The starting design is a nanobody set against an XRE family transcriptional regulator from Bacillota. Its first binding loop lies along an acidic loop of the target and a neighbouring hydrophobic patch, its second reaches toward nearby helices, and its third rests on exposed aromatic side chains.

Target sequence: MNRIHMELVQTIYDYGEYYWMIDGRPIVRYLNEAVSAGACPRLEVFGSLEGLLPAWTGELVWKAENRFIWEMVDSSEDLNVPVLVCEDDCDLSCIVIMAKIRKEPDTVYWDSLGVLSLENQDFRMEKQSGILCLEAYSDQDWEEYGDNIACEQFDSPEYRKWVSEHWDEELIRRRRNYTKPYMQREENITWICSPLWQFERKEYERMVEDYRKVYEDRMGRD

Starting nanobody: QVQLVESGGGLVQPGGSLRLSCAASGRHFAASIYNWVRQPPGKGLEWVSGIRQLNDSKTYADSVEGRFTIIRDNDKKMVYLQMTSLKTEDTAVYYCAKGGIFYFFAGRGYEGQGTQVTVSS

Predicted starting complex, target first:
């Protein structure tokens, strides 16, 4: 059984942040070792990974993306889940490191760590996934905007007004309807290493609760 | 934290050319998406062009396709907008923005002061 816990670590930027420690080593060390061994030449061009931002601590710029990530962390399904993001942008638009997580009754597996390819994203499909997602529209949204959902009106003044006034809601709709399935397709992830880590379920859940306390505290500050 | 500084704007005659520059900071320049957005006088923001990671994909608004070229130089951490065949309707403040296209429509996503382009006789 591998060991996992959350630990407050001073970053290379001289501030503290909470990182996964796996068998006593920071998660980023495993990534850097694999990249140094040539696992993903593309990542070498991106620069050092040591300063990446943990995705579970509530510090992404968009509150909707923090909530979206926690929907995946809390899921009982086997999912590819973001764990680290680009510290320059602090959102899902740059570097996104994914963990392939499987949950069994007594054991949680982190099979692989990989980088999400943003190159295959389709802007038009993403844009449509927010406005056109019927499950996300309230009855009032339907009354006000239902006739303006047609694809030919994507740049309409009404569409722009809606996006401006409902960006947080629009963004989480897009993440649920477009981004989550995108993250689950294997062709959209370049796997960097496959450590096949096995964690005792109770220890893993304690680690998740430690992150949840940090997340909930940070989301409530505003 | 200052991330984006635009430059290269100016006064130009119709049919002229101009190259806008955007200096970006940060450790992961090559991993980012960049866009050019403009605001014509008395109008709202208009998306102009975007470039994805590692120069893999470039996109343009219909009004500028064939006339404008977005360029990324990962070594210099620079994004450029090469504009040719300029028209009076291209007159605007041009902003460089980092990240996805759609938060510009939410009233956020441009972070520099912009650079003025004026096309007139």

Residues are numbered sequentially along each chain, with no antibody numbering scheme. All structures and binding effects described here are predicted by computation and have not been measured in a laboratory.

What does R27H do to the first loop? The nanobody's Arg27 forms a salt bridge with target Glu87, lies against Tyr13, and hydrogen bonds to Tyr13 and the Ser48 backbone, while its own backbone bonds to Asp88. The substitution is predicted to be neutral, so the starting sequence remains the working design. His27 keeps the Tyr13 packing and the backbone bond and adds a hydrogen bond to Asp88, which may offset the lost salt bridge.

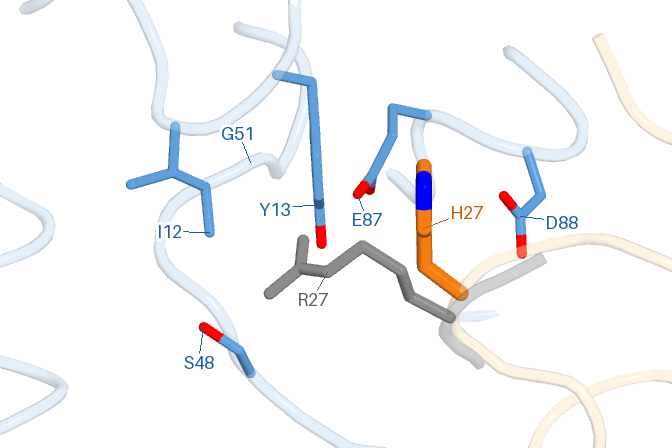
R27H, with the old side chain in gray, the new one in orange, and target residues including Tyr13, Glu87 and Asp88 in blue. Here and below, any dashes link polar atoms that lie close in one sampled model; the discussion ignores those that don't recur across predictions.

How does A31W fare? The binder's Ala31 tucks its methyl group against target Phe46 and Ile95. This variant scores below the working design and is dropped. It cannot be placed reliably on the target, so its contacts are unknown, but tryptophan may be too large for the space.

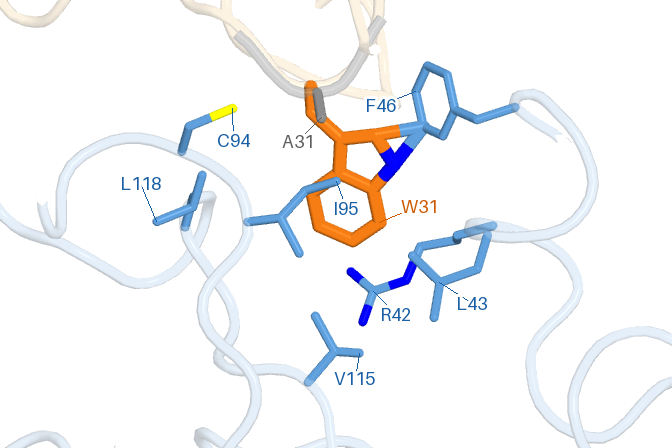
A31W beside target Arg42, Phe46, Ile95 and Leu118.

What about a flexible side chain, A31M, where alanine meets the same Phe46 and Ile95? Methionine is predicted to be deleterious. No dependable bound arrangement emerges, and a plausible reading is that flexibility does not make up for the added length.

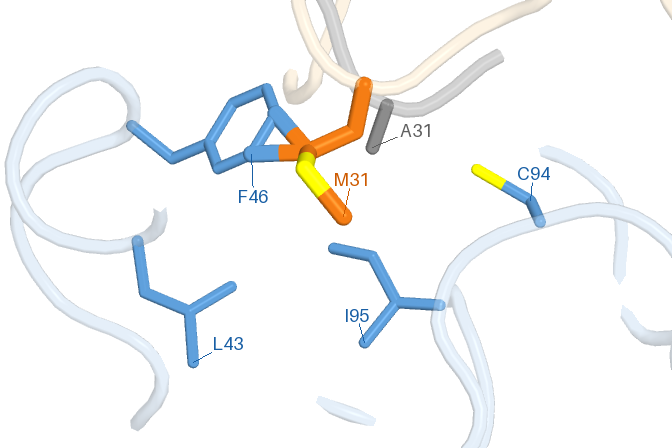
A31M near target Leu43, Phe46, Cys94 and Ile95.

Does A31Y suit the spot, swapping alanine's contact with Phe46 and Ile95 for a ring with a polar tip? The change is predicted to be damaging. The model leaves the complex unresolved, though crowding is again a reasonable guess.

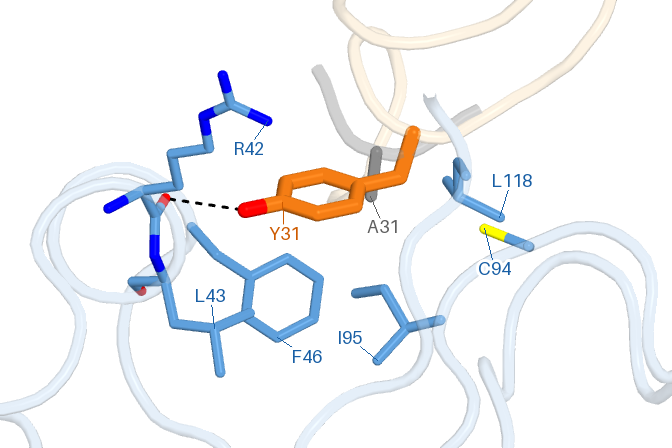
A31Y among target Arg42, Phe46, Ile95 and Leu118.

What happens when R27D reverses the charge of the arginine that touches target Tyr13 and pairs with Glu87? The variant scores below the working design. Its placement is uncertain, but a short, negative aspartate would probably be repelled by Glu87 and Asp88 and offer Tyr13 little surface.

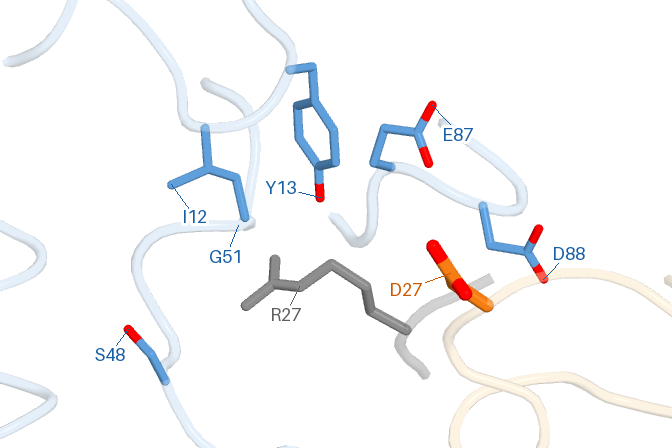
R27D facing target Tyr13, Ser48, Glu87 and Asp88.

Can A31I fill alanine's place against target Phe46 and Ile95? Isoleucine is predicted to be deleterious, and there is no trustworthy structure to inspect. With aromatic, flexible and branched replacements all falling behind, position 31 appears to need a small residue.

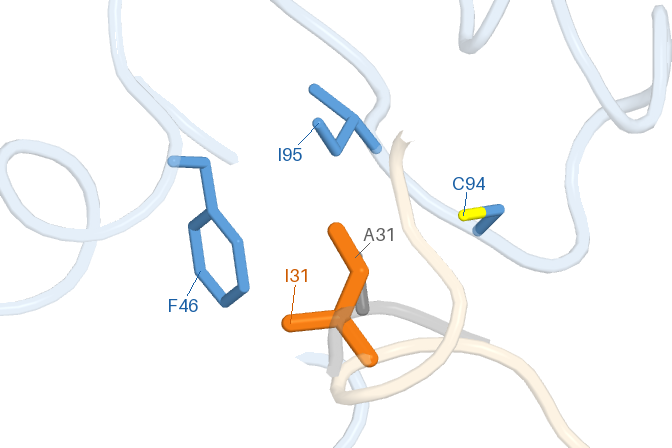
A31I next to target Phe46, Cys94 and Ile95.

In the third loop, what comes of F105M? The binder's Phe105 only grazes target Val163 and Ser164. Methionine is predicted to be tolerated, and the working design stays as it is. Met105 settles against target Tyr159, apparently trading one peripheral contact for another.

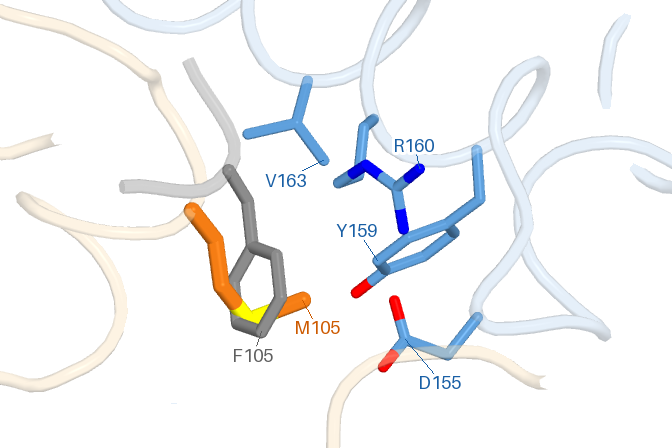
F105M near target Tyr159, Arg160 and Val163.

Does removing a charge with D56Q matter? The binder's Asp56 touches target Glu119, bringing like charges together. The variant scores level with the working design and is not kept. Gln56 makes no lasting contact with the target, so any relief from repulsion may be cancelled by lost packing.

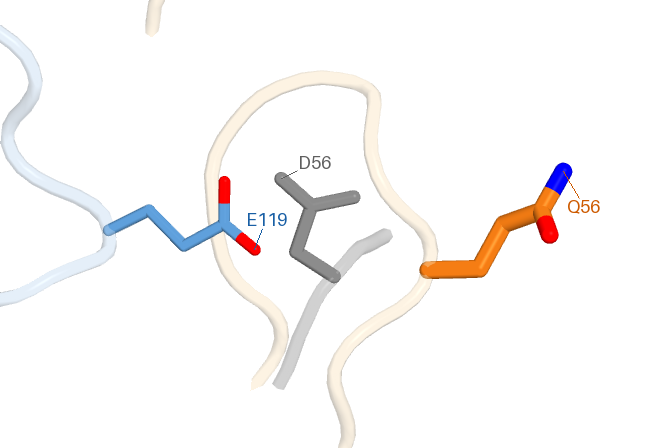
D56Q alongside target Glu119.

How does K98H affect the spot where the binder's Lys98 lies against target Asp89 and forms a salt bridge? It is predicted to be neutral, and lysine stays. His98 hydrogen bonds to the same aspartate, suggesting that either kind of polar link can serve here.

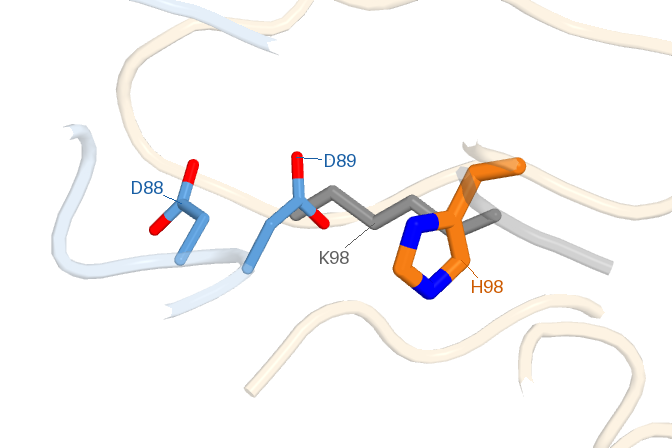
K98H opposite target Asp88 and Asp89.

What does G26L bring to a position where the binder's glycine just brushes target Asp88? The substitution is predicted to be tolerated but is not carried forward. Leu26 rests on Asp88, and elsewhere the binder's Asn55 replaces Asp56 against target Glu119. A hydrophobic side chain probably gains little from touching a charged one.

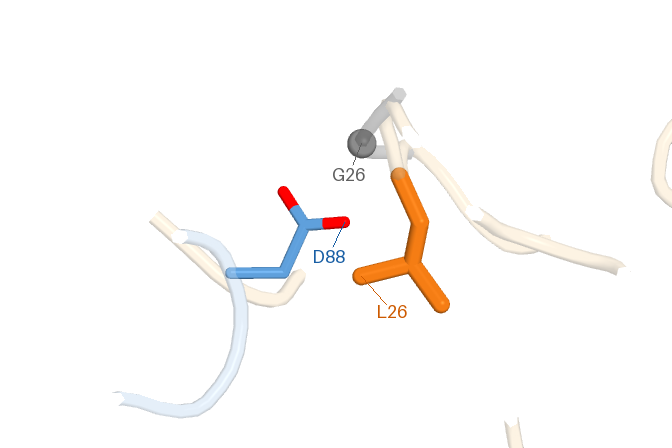
G26L beside target Asp88.

Could R27I stand in for arginine's contacts with target Tyr13, Ser48 and Glu87? This variant scores below the working design. The model cannot settle on how it sits, but isoleucine lacks the flat, hydrogen bonding groups of arginine and histidine, which may matter in these polar surroundings.

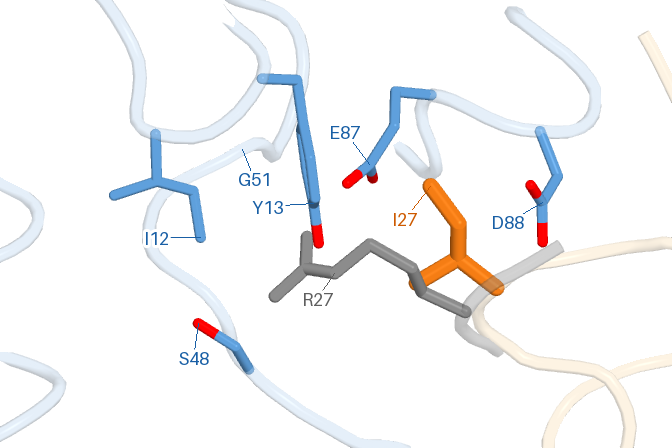
R27I near target Tyr13, Ser48, Glu87 and Asp88.

What is the effect of L54Y in the second loop? The binder's Leu54 nestles against target Arg42, Val45 and Phe46. Tyrosine is predicted to be beneficial, and this variant becomes the working design. Tyr54 contacts Arg42 and Phe46, while elsewhere the binder's Ile33 takes over from Ile101 at target Phe123, and Asp56 no longer sits by Glu119. A tyrosine ring can pair well with both arginine and phenylalanine, though the shifts elsewhere may also contribute.

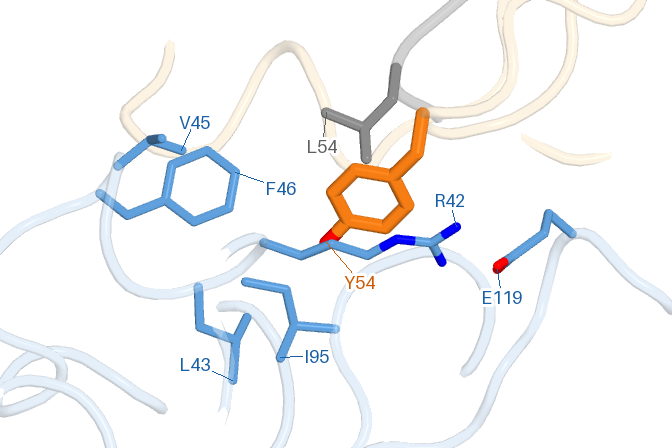
L54Y with target Arg42, Val45, Phe46 and Glu119.

What if Y54F removes the hydroxyl from the ring now touching target Arg42 and Phe46? The change is predicted to be damaging, so Tyr54 stays. Phe54 touches the same residues, and the contacts alone do not explain the difference. The comparison points to the hydroxyl, perhaps because a polar tip suits the neighbourhood of Arg42.

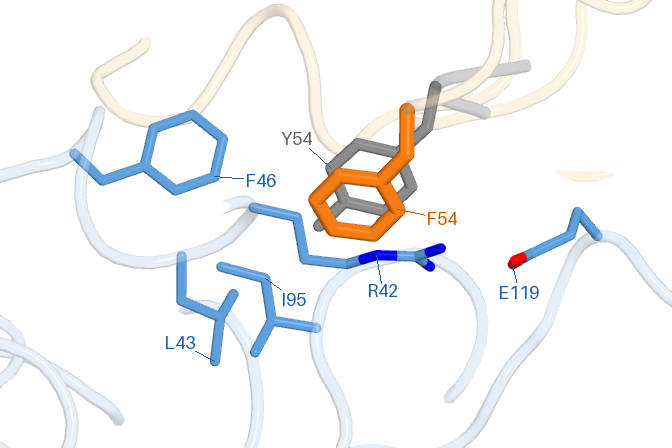
Y54F against target Arg42 and Phe46.

How does F102E play out in the third loop? In the working design, Phe102 leans on target Lys127 and Arg174. The variant scores far above it and takes its place, carrying L54Y+F102E. Glu102 forms salt bridges with both basic residues, hydrogen bonds to target Tyr159, and lies against Tyr159 and Trp167. Charge pairing is the likely reason for the gain, possibly helped by new hydrogen bonds elsewhere, including one from the binder's Gln53 to the target's Ser93 backbone.

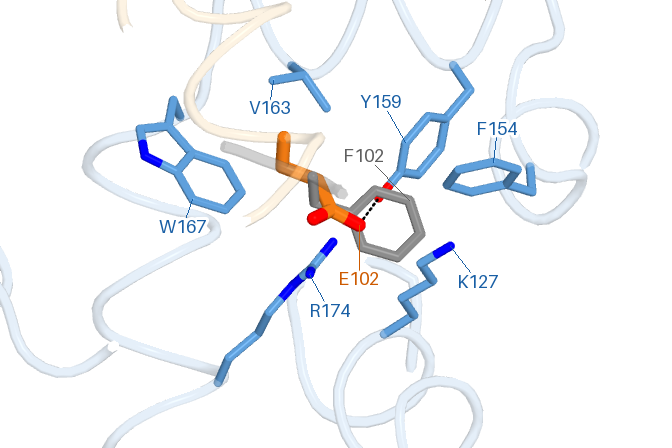
F102E amid target Lys127, Tyr159, Trp167 and Arg174.

And what does glutamate do in the first loop, as R27E? The binder's Arg27 still contacts target Tyr13 and pairs with Glu87. The substitution is predicted to be strongly deleterious and is discarded. Glu27 retains only the backbone bond to Asp88, and the neighbouring His28 loses contact with target Phe46. As with aspartate, repulsion from the acidic loop is the probable cause.

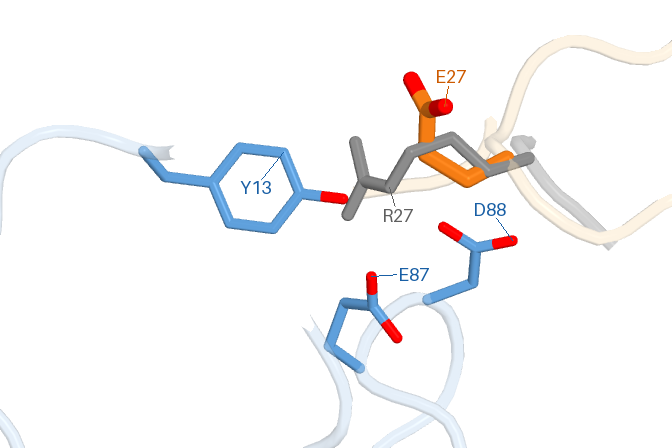
R27E facing target Tyr13, Glu87 and Asp88.

Does trimming a side chain with I101V change anything? The binder's Ile101 has no consistent target contact in the working design. Valine is predicted to be neutral and is not adopted. It finds no stable partner either, which probably explains the unchanged result.

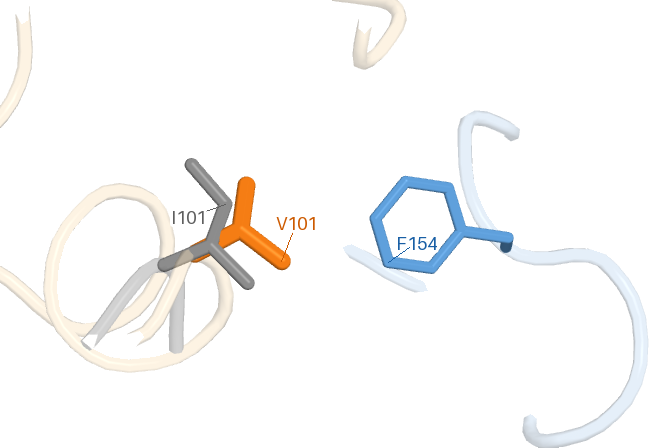
I101V near target Phe154.

What follows from G100Y, which puts a ring where the binder's Gly100 has no regular contact with the target? It is predicted to be advantageous and joins the working design. Tyr100 fits against target Leu92, Ser93 and Phe123, and hydrogen bonds to Gln121 and the Leu92 backbone. Filling this space seems to outweigh the costs: the binder's Ser32, Leu45 and Arg52 lose hydrogen bonds, and Glu102 comes close to the like-charged target Glu126.

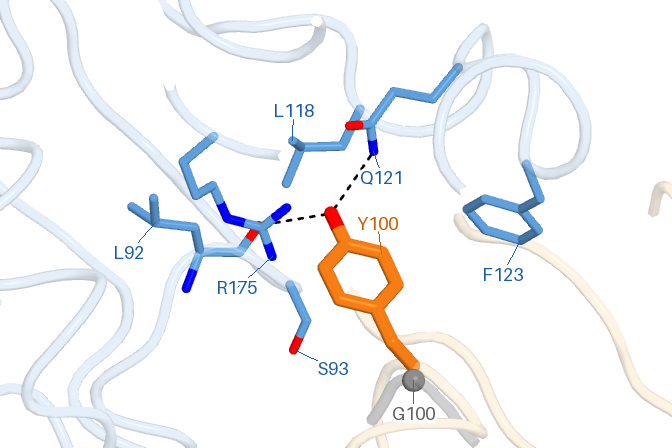
G100Y among target Leu92, Ser93, Gln121 and Phe123.

The best design overall is L54Y+G100Y+F102E. It scores far above the starting nanobody, and its interface is modelled with confidence.

Final nanobody: QVQLVESGGGLVQPGGSLRLSCAASGRHFAASIYNWVRQPPGKGLEWVSGIRQYNDSKTYADSVEGRFTIIRDNDKKMVYLQMTSLKTEDTAVYYCAKGYIEYFFAGRGYEGQGTQVTVSS

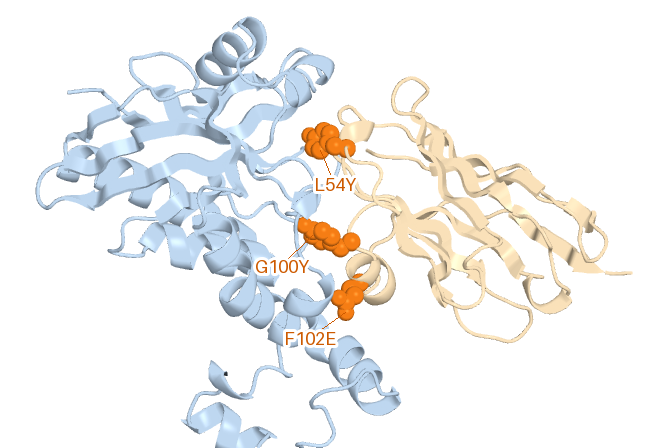
The whole final complex, with the target in pale blue, the binder in pale orange, and the side chains of L54Y+G100Y+F102E as orange spheres.

For this target, the predictions favor a binder that matches each local charge. The largest gain comes from glutamate at position 102, which in the final model pairs with target Arg174 and rests on Trp167. Along the acidic stretch from Glu87 to Asp89, they favor the binder's Arg27 and Lys98, with histidine tolerated at either position. They also favor tyrosine at position 54, against target Arg42 and Phe46, and at position 100, where it combines packing on Phe123 with hydrogen bonding. The binder's His28, Arg52, Gln53, Tyr103 and Arg108 supply much of the remaining modelled interface, though no variant tests them.

The choices to avoid are acidic residues or isoleucine at position 27, phenylalanine in place of Tyr54, and bulky side chains at position 31, where alanine is the preferred partner for target Phe46 and Ile95. The substitutions tried at positions 26, 56, 101 and 105 make little predicted difference.